# Reading a minibinder interface with the archaeal protein L0665_10525

The target was the archaeal DNA-binding protein L0665_10525, or possibly one domain of it: MGDDELNELRRRRMEDIQRQQQQQGAMDEEMARQRQQQDAQIHMVLMQILEPEARERLNTIKLTRPEFAQSVEKQLIILAQSGRLRGKISDEMFKGLLAQLTPQKKDYKITRK

The starting design was an 88-residue minibinder: SLSAKLTKAFEEIIDELADAFLKKNPGNKRAKTRAKQLKKMAKEAKFSESDVAEARSALDSVEKSGDFGEEAERSAFLEPWTIIVAAQ

Modelled complex:
Amino acid sequence: MGDDELNELRRRRMEDIQRQQQQQGAMDEEMARQRQQQDAQIHMVLMQILEPEARERLNTIKLTRPEFAQSVEKQLIILAQSGRLRGKISDEMFKGLLAQLTPQKKDYKITRK
Amino acid sequence: SLSAKLTKAFEEIIDELADAFLKKNPGNKRAKTRAKQLKKMAKEAKFSESDVAEARSALDSVEKSGDFGEEAERSAFLEPWTIIVAAQ
Repeated sequence: MGDDELNELRRRRMEDIQRQQQQQGAMDEEMARQRQQQDAQIHMVLMQILEPEARERLNTIKLTRPEFAQSVEKQLIILAQSGRLRGKISDEMFKGLLAQLTPQKKDYKITRK
Repeated sequence: SLSAKLTKAFEEIIDELADAFLKKNPGNKRAKTRAKQLKKMAKEAKFSESDVAEARSALDSVEKSGDFGEEAERSAFLEPWTIIVAAQ
């Protein structure tokens, strides 16, 4: 009687632990899947709104200045979601965005002289 | 022509935007540089009356906000950039 009750309690405890672990794993997988889907959506949006030369320039910035690239991507997504774009952004217009977002390079050289 | 008048009006709004930031920070060379570049881009666009009105509204919002910090400056100058790109 007491041994049977103790074994059942241990079994229930083990099942509860396994259920918790399965729920944690399922939530982690769901979050990873959601992030992958969001990343794919961001990539598709950027391909739709940038002309090829602008995409190449953004990719170069992502390799050399990843924090700046994140700022640039955020602005492009906001623009795309606004519904204002009529066509793709040319490399010339994209360089204009970069100039508006670039914080210090010209000011640093001019002000030190 | 109407097109030339609209472009000039848009460029004047860009200058007014830069002047607003210069009034608060008189040494703000960045605001002048931003305005110069946007006006160069604006010459290649064809603006509607609603585009000019939208730019005026954005300028008014900046002046009402009272925020002339660096982040507010970036946000403010992105609005005319957006209108220029849409007017291509």

The site comprised a helical surface of the target, including Leu79, Met93, Leu97, Gln100 and Leu101, and an adjoining loop bearing Arg84. Binder helix 2 met Gln100 and Met93, helix 4 lay across the leucines and Met93, and the binder's Glu54 and Glu79 formed salt bridges with Arg84.

All structures and changes in binding described here were computed, not measured. In each round, a script made replacements in the reference, meaning the best design up to that point, and the variant was compared with it.

## Round 1: Trp81→Met

Upon Trp81→Met in binder helix 4, the complex was predicted to form about as readily as before. Tryptophan had rested against the target's Leu79 and Leu97 and hydrogen-bonded to the Met93 backbone. The slimmer methionine met Leu97 and Gln100 in a shifted pose, while binder Val85 gained target Ile89 and binder Leu78 lost target Gln75. Gains and losses perhaps cancelled, and the reference stood.

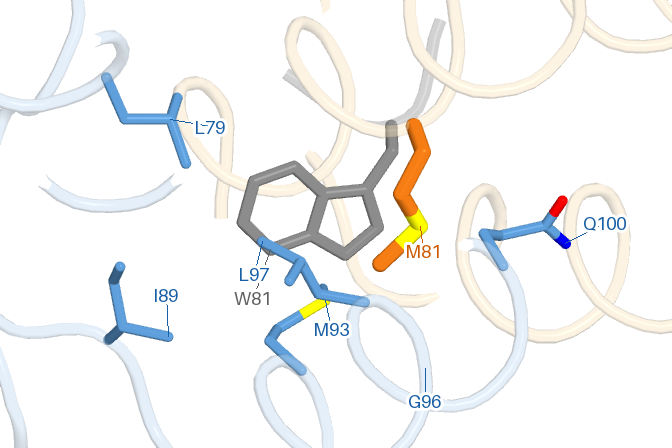
Trp81→Met near target Leu79, Met93, Leu97 and Gln100, with the old side chain gray, the new one orange and target residues blue. Only one of the repeated predictions is pictured each time, with dashes for its possible hydrogen bonds; the discussion ignores those that don't recur across predictions.

## Round 2: Leu38→Arg/Gln88→Tyr

Leu38→Arg/Gln88→Tyr appeared strongly detrimental to predicted binding. Leu38, in binder helix 2, had leaned on the target's Gln100, and Gln88, at the binder's C terminus, on target Met93. The variant could not be placed reliably. Either the new charge or the bulky ring may have been hard to accommodate.

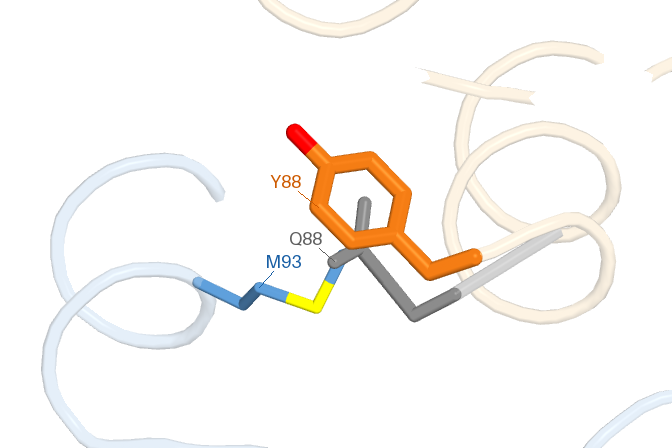
Gln88→Tyr beside target Met93.

## Round 3: Arg30→His/Arg34→Pro

The Arg30→His/Arg34→Pro variant, altered in helix 2, was predicted to bind less avidly than the reference. His30 settled against the target's Gln104, which Arg30 had only brushed. Arg34, however, had hydrogen-bonded to both the backbone and side chain of target Gln100, and proline hardly reached that residue. Proline lacks hydrogen-bond donors and strains helices, making it the likelier cause.

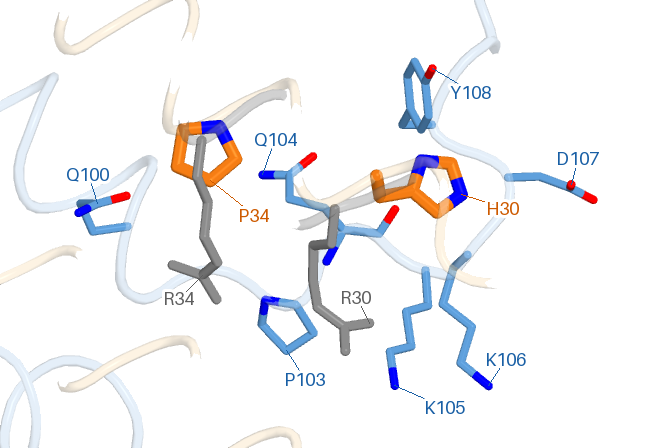
Arg30→His/Arg34→Pro with target Gln100, Pro103, Gln104 and the residues that follow.

## Round 4: Leu38→Gln/Gln88→Arg

With Leu38→Gln/Gln88→Arg, the modelled complex formed far less readily. No dependable pose emerged to show what became of the old contacts with target Gln100 and Met93. As in round 2, a polar residue displaced the binder's leucine, but the accompanying terminal replacement prevented assigning the loss to it.

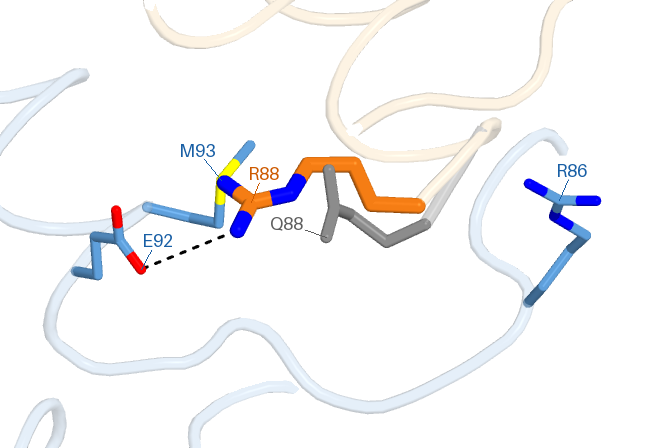
Gln88→Arg near target Arg86, Glu92 and Met93.

## Round 5: Arg34→Gln/Gln88→Val

Arg34→Gln/Gln88→Val appeared unfavorable to computed binding, and the variant's placement was uncertain. The shorter, uncharged glutamine may have failed to reproduce arginine's hydrogen bonds to the target's Gln100. Valine could also have altered the terminal contact with target Met93.

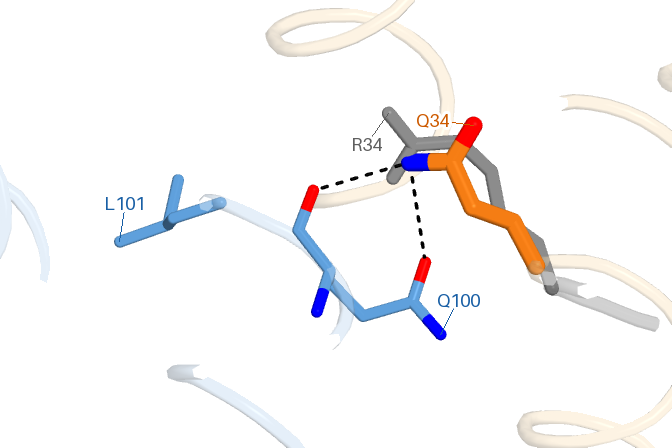
Arg34→Gln near target Gln100 and Leu101.

## Round 6: Lys29→Leu/Leu38→Phe

The Lys29→Leu/Leu38→Phe variant was expected to bind less avidly than the reference. Lys29, in the loop before binder helix 2, had touched the target's Ile110, whereas leucine found no stable partner. Phe38 only grazed target Gln100, and a backbone hydrogen bond to Gln100 passed from binder Arg34 to binder Arg74. The larger ring evidently offered no better packing, although either replacement could have caused the loss.

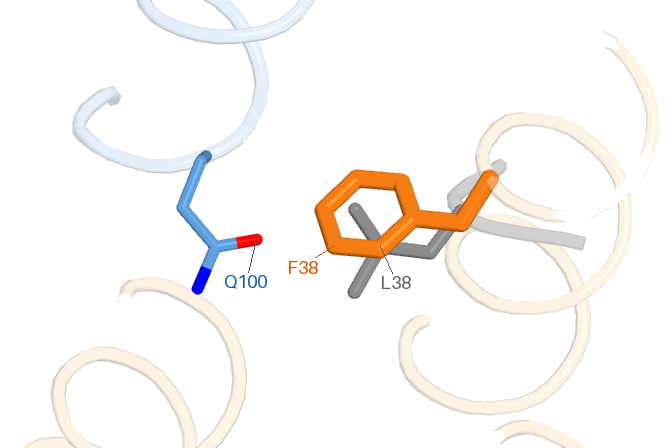
Leu38→Phe beside target Gln100.

## Round 7: Gln37→Ile/Leu78→Ile

Upon Gln37→Ile/Leu78→Ile, in helices 2 and 4, the complex was predicted to form more readily. Position 37 traded a hydrogen bond to target Gln100 for glancing contact with Gly96, Ala99 and Gln100. Position 78 kept target Leu101 but released Gln75. Binder Arg34 also lost its backbone hydrogen bond to Gln100, and binder Thr82 its contact with target Leu79.

These losses did not explain the gain. Isoleucine may have suited the small, nonpolar Gly96–Ala99 surface, but neither replacement was tested alone. Both were carried into the new reference.

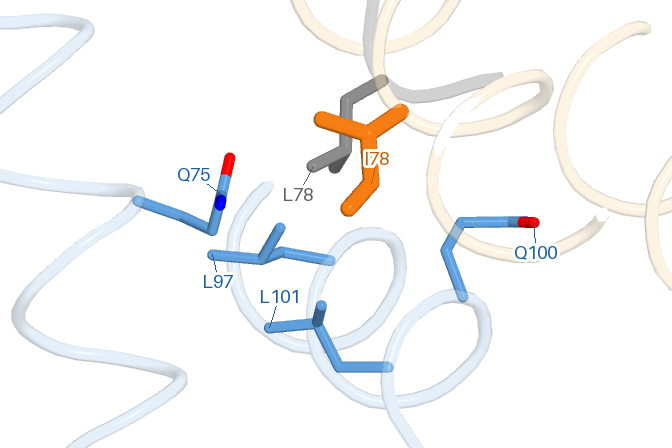
Leu78→Ile among target Gln75, Leu97, Gln100 and Leu101.

## Round 8: Trp81→Met

Trp81→Met, now alongside the two isoleucines, appeared beneficial to predicted binding. Tryptophan had covered the target's Leu79, Met93, Gly96 and Leu97 and hydrogen-bonded to the Met93 backbone. Methionine lay against Gln75, Leu97 and Gln100, and the pose shifted. Binder Arg34 recovered its backbone hydrogen bond to Gln100, Met41 reached target Gly96, and Asp51 in helix 3 formed a salt bridge with target Arg84, though binder Ile78 left target Leu101.

The smaller, flexible side chain probably let the binder seat differently. The same replacement had been neutral in round 1, so its value depended on the surrounding sequence. This variant became the reference.

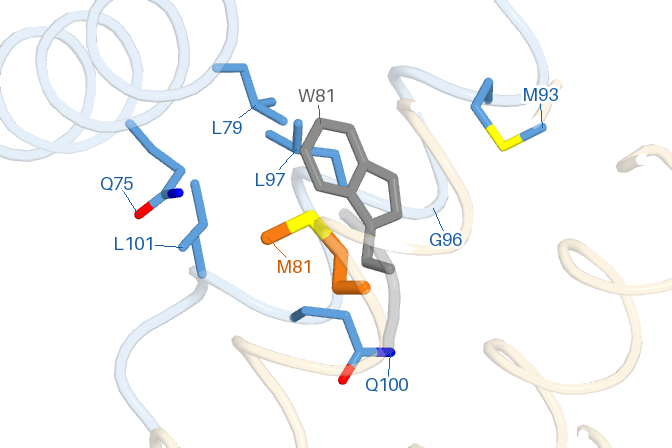
Trp81→Met amid target Gln75, Leu79, Met93, Leu97 and Gln100.

## Round 9: Arg34→Pro/Gln88→Asn

The Arg34→Pro/Gln88→Asn variant was predicted to bind far less avidly than the reference. Proline again gave up the hydrogen bonds to target Gln100. The shorter Asn88 kept target Met93 but lost glutamine's hydrogen bond to the backbone of target Lys88. As the pose moved, binder Arg30 let go of target Ala99 and Gln104, and binder Asp51 switched from target Arg84 to Arg86. Polar anchors at both ends of the site were thus disturbed together.

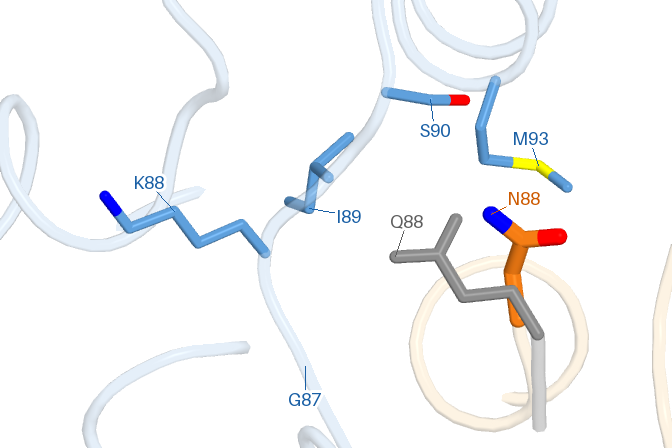
Gln88→Asn near target Lys88, Ile89, Ser90 and Met93.

## Round 10: Phe77→Met/Ala86→Val

With Phe77→Met/Ala86→Val in helix 4, the modelled complex formed much less readily. Position 77 only skimmed target Gln100 before and after. Val86 kept alanine's contact with target Arg84, added Leu85 and made a backbone hydrogen bond to Arg86. Meanwhile, binder Ile78 moved from target Gln100 to Leu101, and binder Arg30 lost its bond to target Ala99. The contacts poorly explained so large a drop; Phe77 may have supported the binder's fold, or valine may have suited the helix less well.

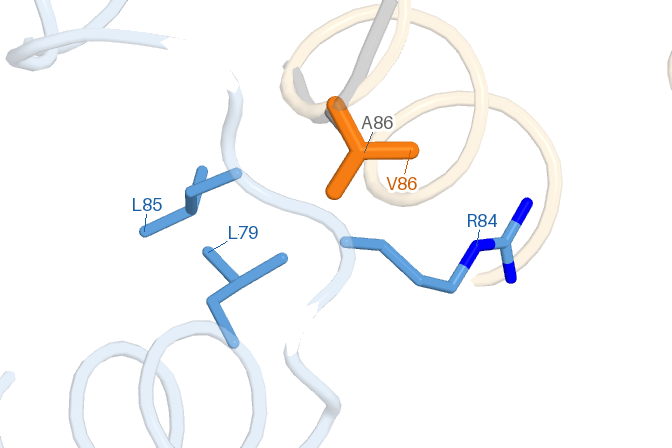
Ala86→Val near target Leu79, Arg84 and Leu85.

## Round 11: Lys29→Thr

Lys29→Thr appeared highly detrimental to computed binding, leaving no trustworthy pose. In the current reference, this loop lysine had no persistent contact with the target, so no lost interaction accounted for the result. An indirect effect on the entry into binder helix 2 was possible.

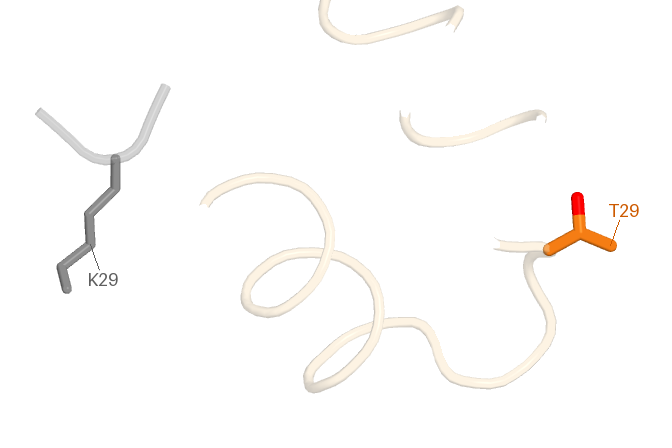
Lys29→Thr, with the variant laid onto the earlier design's pose and no target residue close enough to draw.

## Round 12: Leu38→Ile

The Leu38→Ile variant was expected to bind far less avidly than the reference. Isoleucine still touched the target's Gln100, but the pose shifted. Binder Arg30, Met41 and Val85 lost target Ala99, Gly96 and Met93, respectively, while binder Ile78 gained Leu101 and Met81 gained Gly96. Because the two side chains are similar in size and hydrophobicity, this single replacement suggested that leucine's shape mattered to how the helices sat.

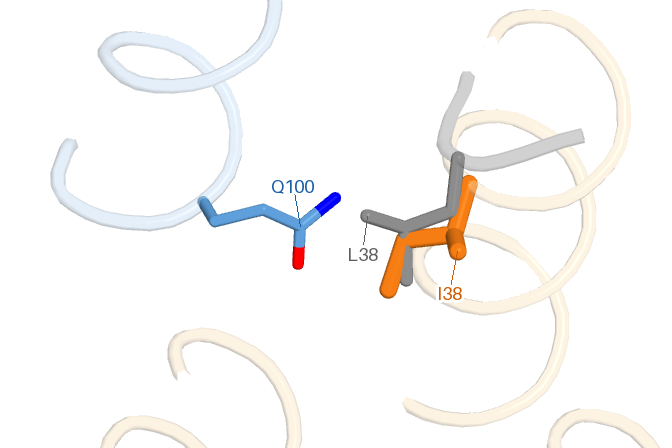
Leu38→Ile beside target Gln100.

## Round 13: Lys29→Asn

Upon Lys29→Asn, the complex was predicted to form far less readily, and its geometry could not be established. Again, there was no lasting target contact to lose. Leucine, threonine and asparagine all lack lysine's charge and reach, so either property might have mattered in this loop.

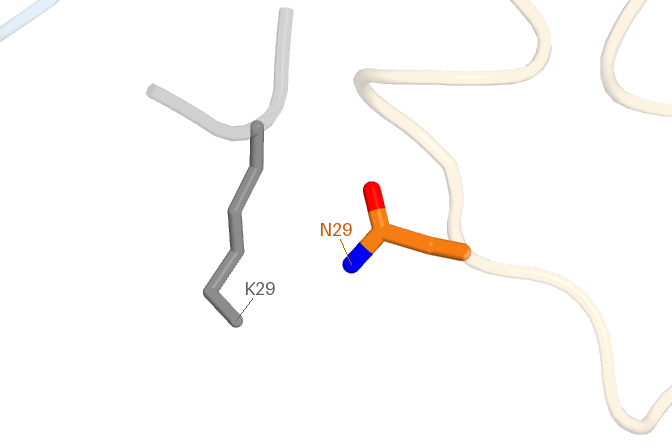
Lys29→Asn, with the variant superimposed on the earlier design's pose and no target residue near enough to show.

## Round 14: Arg30→His/Arg34→Lys

Arg30→His/Arg34→Lys appeared inconsequential for predicted binding, and the reference was retained. His30 stayed against target Gln104 but lacked arginine's hydrogen bonds to the Ala99 and Thr102 backbone. Lys34 preserved the packing and backbone hydrogen bonds with target Gln100, losing the bond to its side chain. A long, cationic donor at position 34 therefore seemed sufficient, and the tolerance of His30 pointed further toward proline as the problem in round 3.

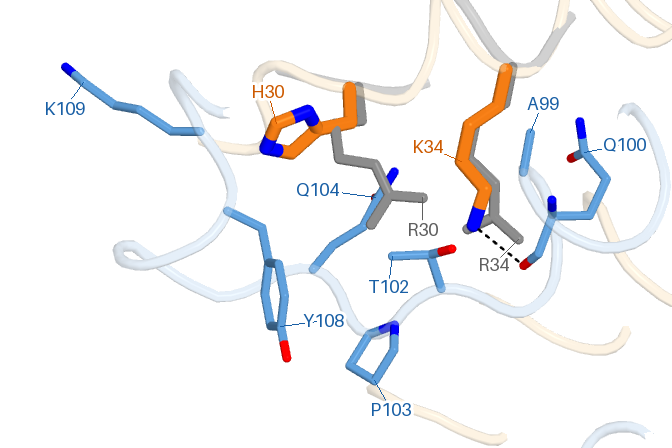
Arg30→His/Arg34→Lys near target Ala99, Gln100, Thr102 and Gln104.

## Round 15: Ile78→Gln

The Ile78→Gln variant was predicted to bind much less avidly than the reference. In binder helix 4, isoleucine had pressed against the target's Gln100; glutamine merely brushed Leu101, and binder Arg30 lost its bond to target Ala99. Since leucine and isoleucine had both made solid contact here, the position appeared to need a nonpolar side chain.

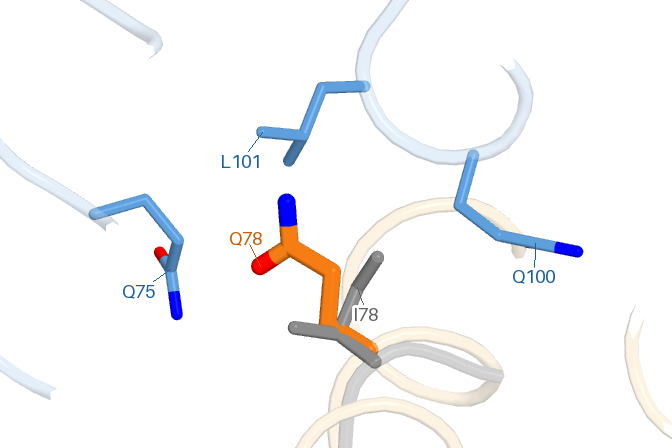
Ile78→Gln near target Gln75, Gln100 and Leu101.

## Round 16: Ile37→Glu/Met41→Phe

With Ile37→Glu/Met41→Phe in helix 2, the modelled complex formed less readily. Glu37 gave up isoleucine's contact with target Ala99 and scarcely met Gln100. Phe41 retained target Met93 and Gly96 and added Glu92, but the pose shifted, costing binder Arg30, Arg34 and Gln88 hydrogen bonds to the target. A charge beside a nonpolar patch, or a rigid ring replacing a flexible chain, could each have been responsible.

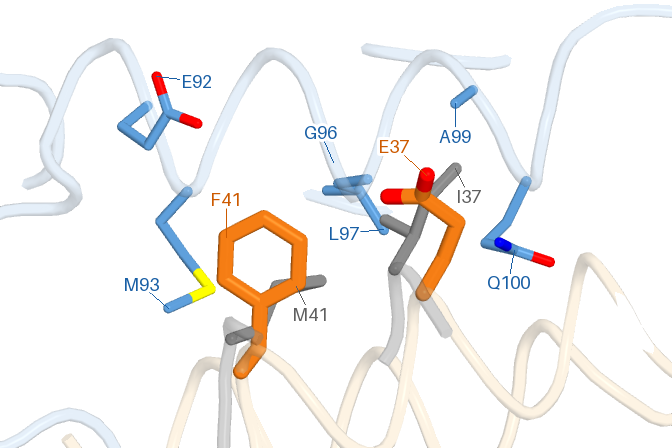
Ile37→Glu/Met41→Phe along target Glu92, Met93, Gly96, Ala99 and Gln100.

## Round 17: Val85→Trp

Val85→Trp in helix 4 appeared very damaging to computed binding. Valine had nestled against the target's Ile89 and Met93, and the variant had no reliable placement. The indole ring was probably too large for that space.

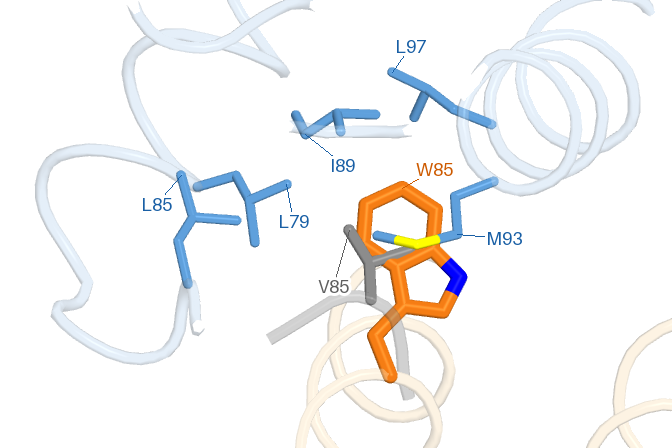
Val85→Trp among target Leu79, Leu85, Ile89, Met93 and Leu97.

## Round 18: Met41→Phe/Ile84→Phe

The Met41→Phe/Ile84→Phe variant was expected to bind far less avidly than the reference. Phe41 again added target Glu92, but Phe84 in binder helix 4 barely met target Met93, on which isoleucine had rested. Binder Ile37 lost target Ala99 and binder Asp51 lost its salt bridge, although Ile78 and Met81 gained target Leu101 and Gly96. Two rings near Met93 may have crowded the interface.

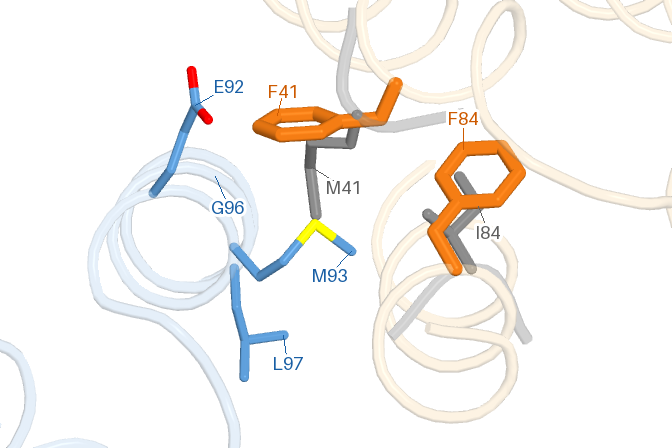
Met41→Phe/Ile84→Phe near target Glu92, Met93, Gly96 and Leu97.

## Round 19: Ala86→His

Upon Ala86→His, near the end of helix 4, the complex was predicted to form about as readily as before. Histidine kept target Arg84, added Leu79 and Leu85, and hydrogen-bonded to Ser82 and, through the backbone, Arg86. Binder Ala87 also bonded to target Arg86. These additions brought no clear gain, perhaps because burying polar groups offset them, and the reference stood.

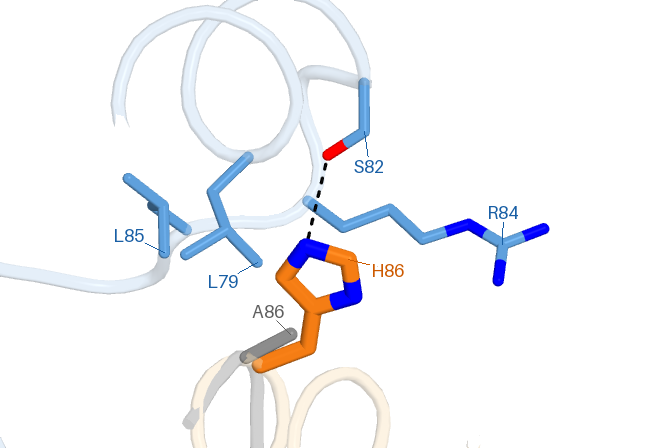
Ala86→His near target Leu79, Ser82, Arg84 and Leu85.

## What the target wants from a binder

The best design came from round 8 and carried Gln37→Ile/Leu78→Ile/Trp81→Met: SLSAKLTKAFEEIIDELADAFLKKNPGNKRAKTRAKILKKMAKEAKFSESDVAEARSALDSVEKSGDFGEEAERSAFIEPMTIIVAAQ

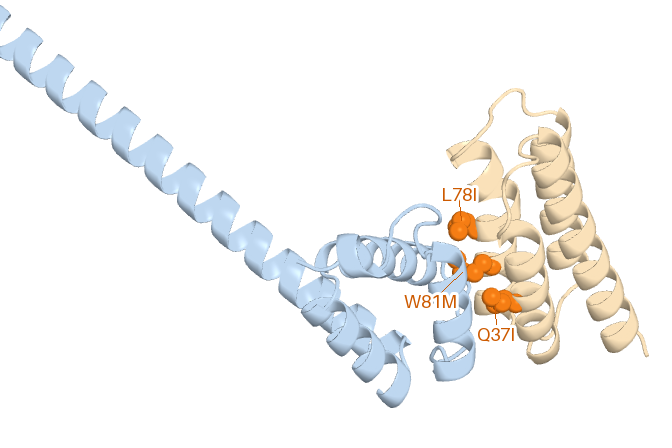
The whole final complex, with the target pale blue, the binder pale orange and side chains that differ from the start as orange spheres.

This design had a confidently modelled interface and was predicted to bind far better than the start. Around the target's Gln100, the predictions favored a long, cationic donor at binder position 34, either arginine or lysine, together with leucine at 38 and a nonpolar residue at 78. They also favored isoleucine at 37, facing target Ala99, at least when paired with Ile78.

On the target's Ile89, Met93 and Leu97, the models favored aliphatic side chains: flexible methionine at binder position 81 and compact valine at 85, flanked by Met41 and Ile84. At the edges, binder Asp51 and Glu54 paired with target Arg84, and binder Gln88 held the backbone of target Lys88, although these were never varied alone. Binder positions 30 and 86 tolerated histidine.

The predictions argued against isoleucine at 38, glutamine at 78, tryptophan at 85 and replacing Lys29, despite its lack of contact. With less certainty, because they came only in pairs, they disfavored proline at 34 and added rings near target Met93. Overall, they favored side chains that fitted the site and preserved the pose over those that merely touched more of the target.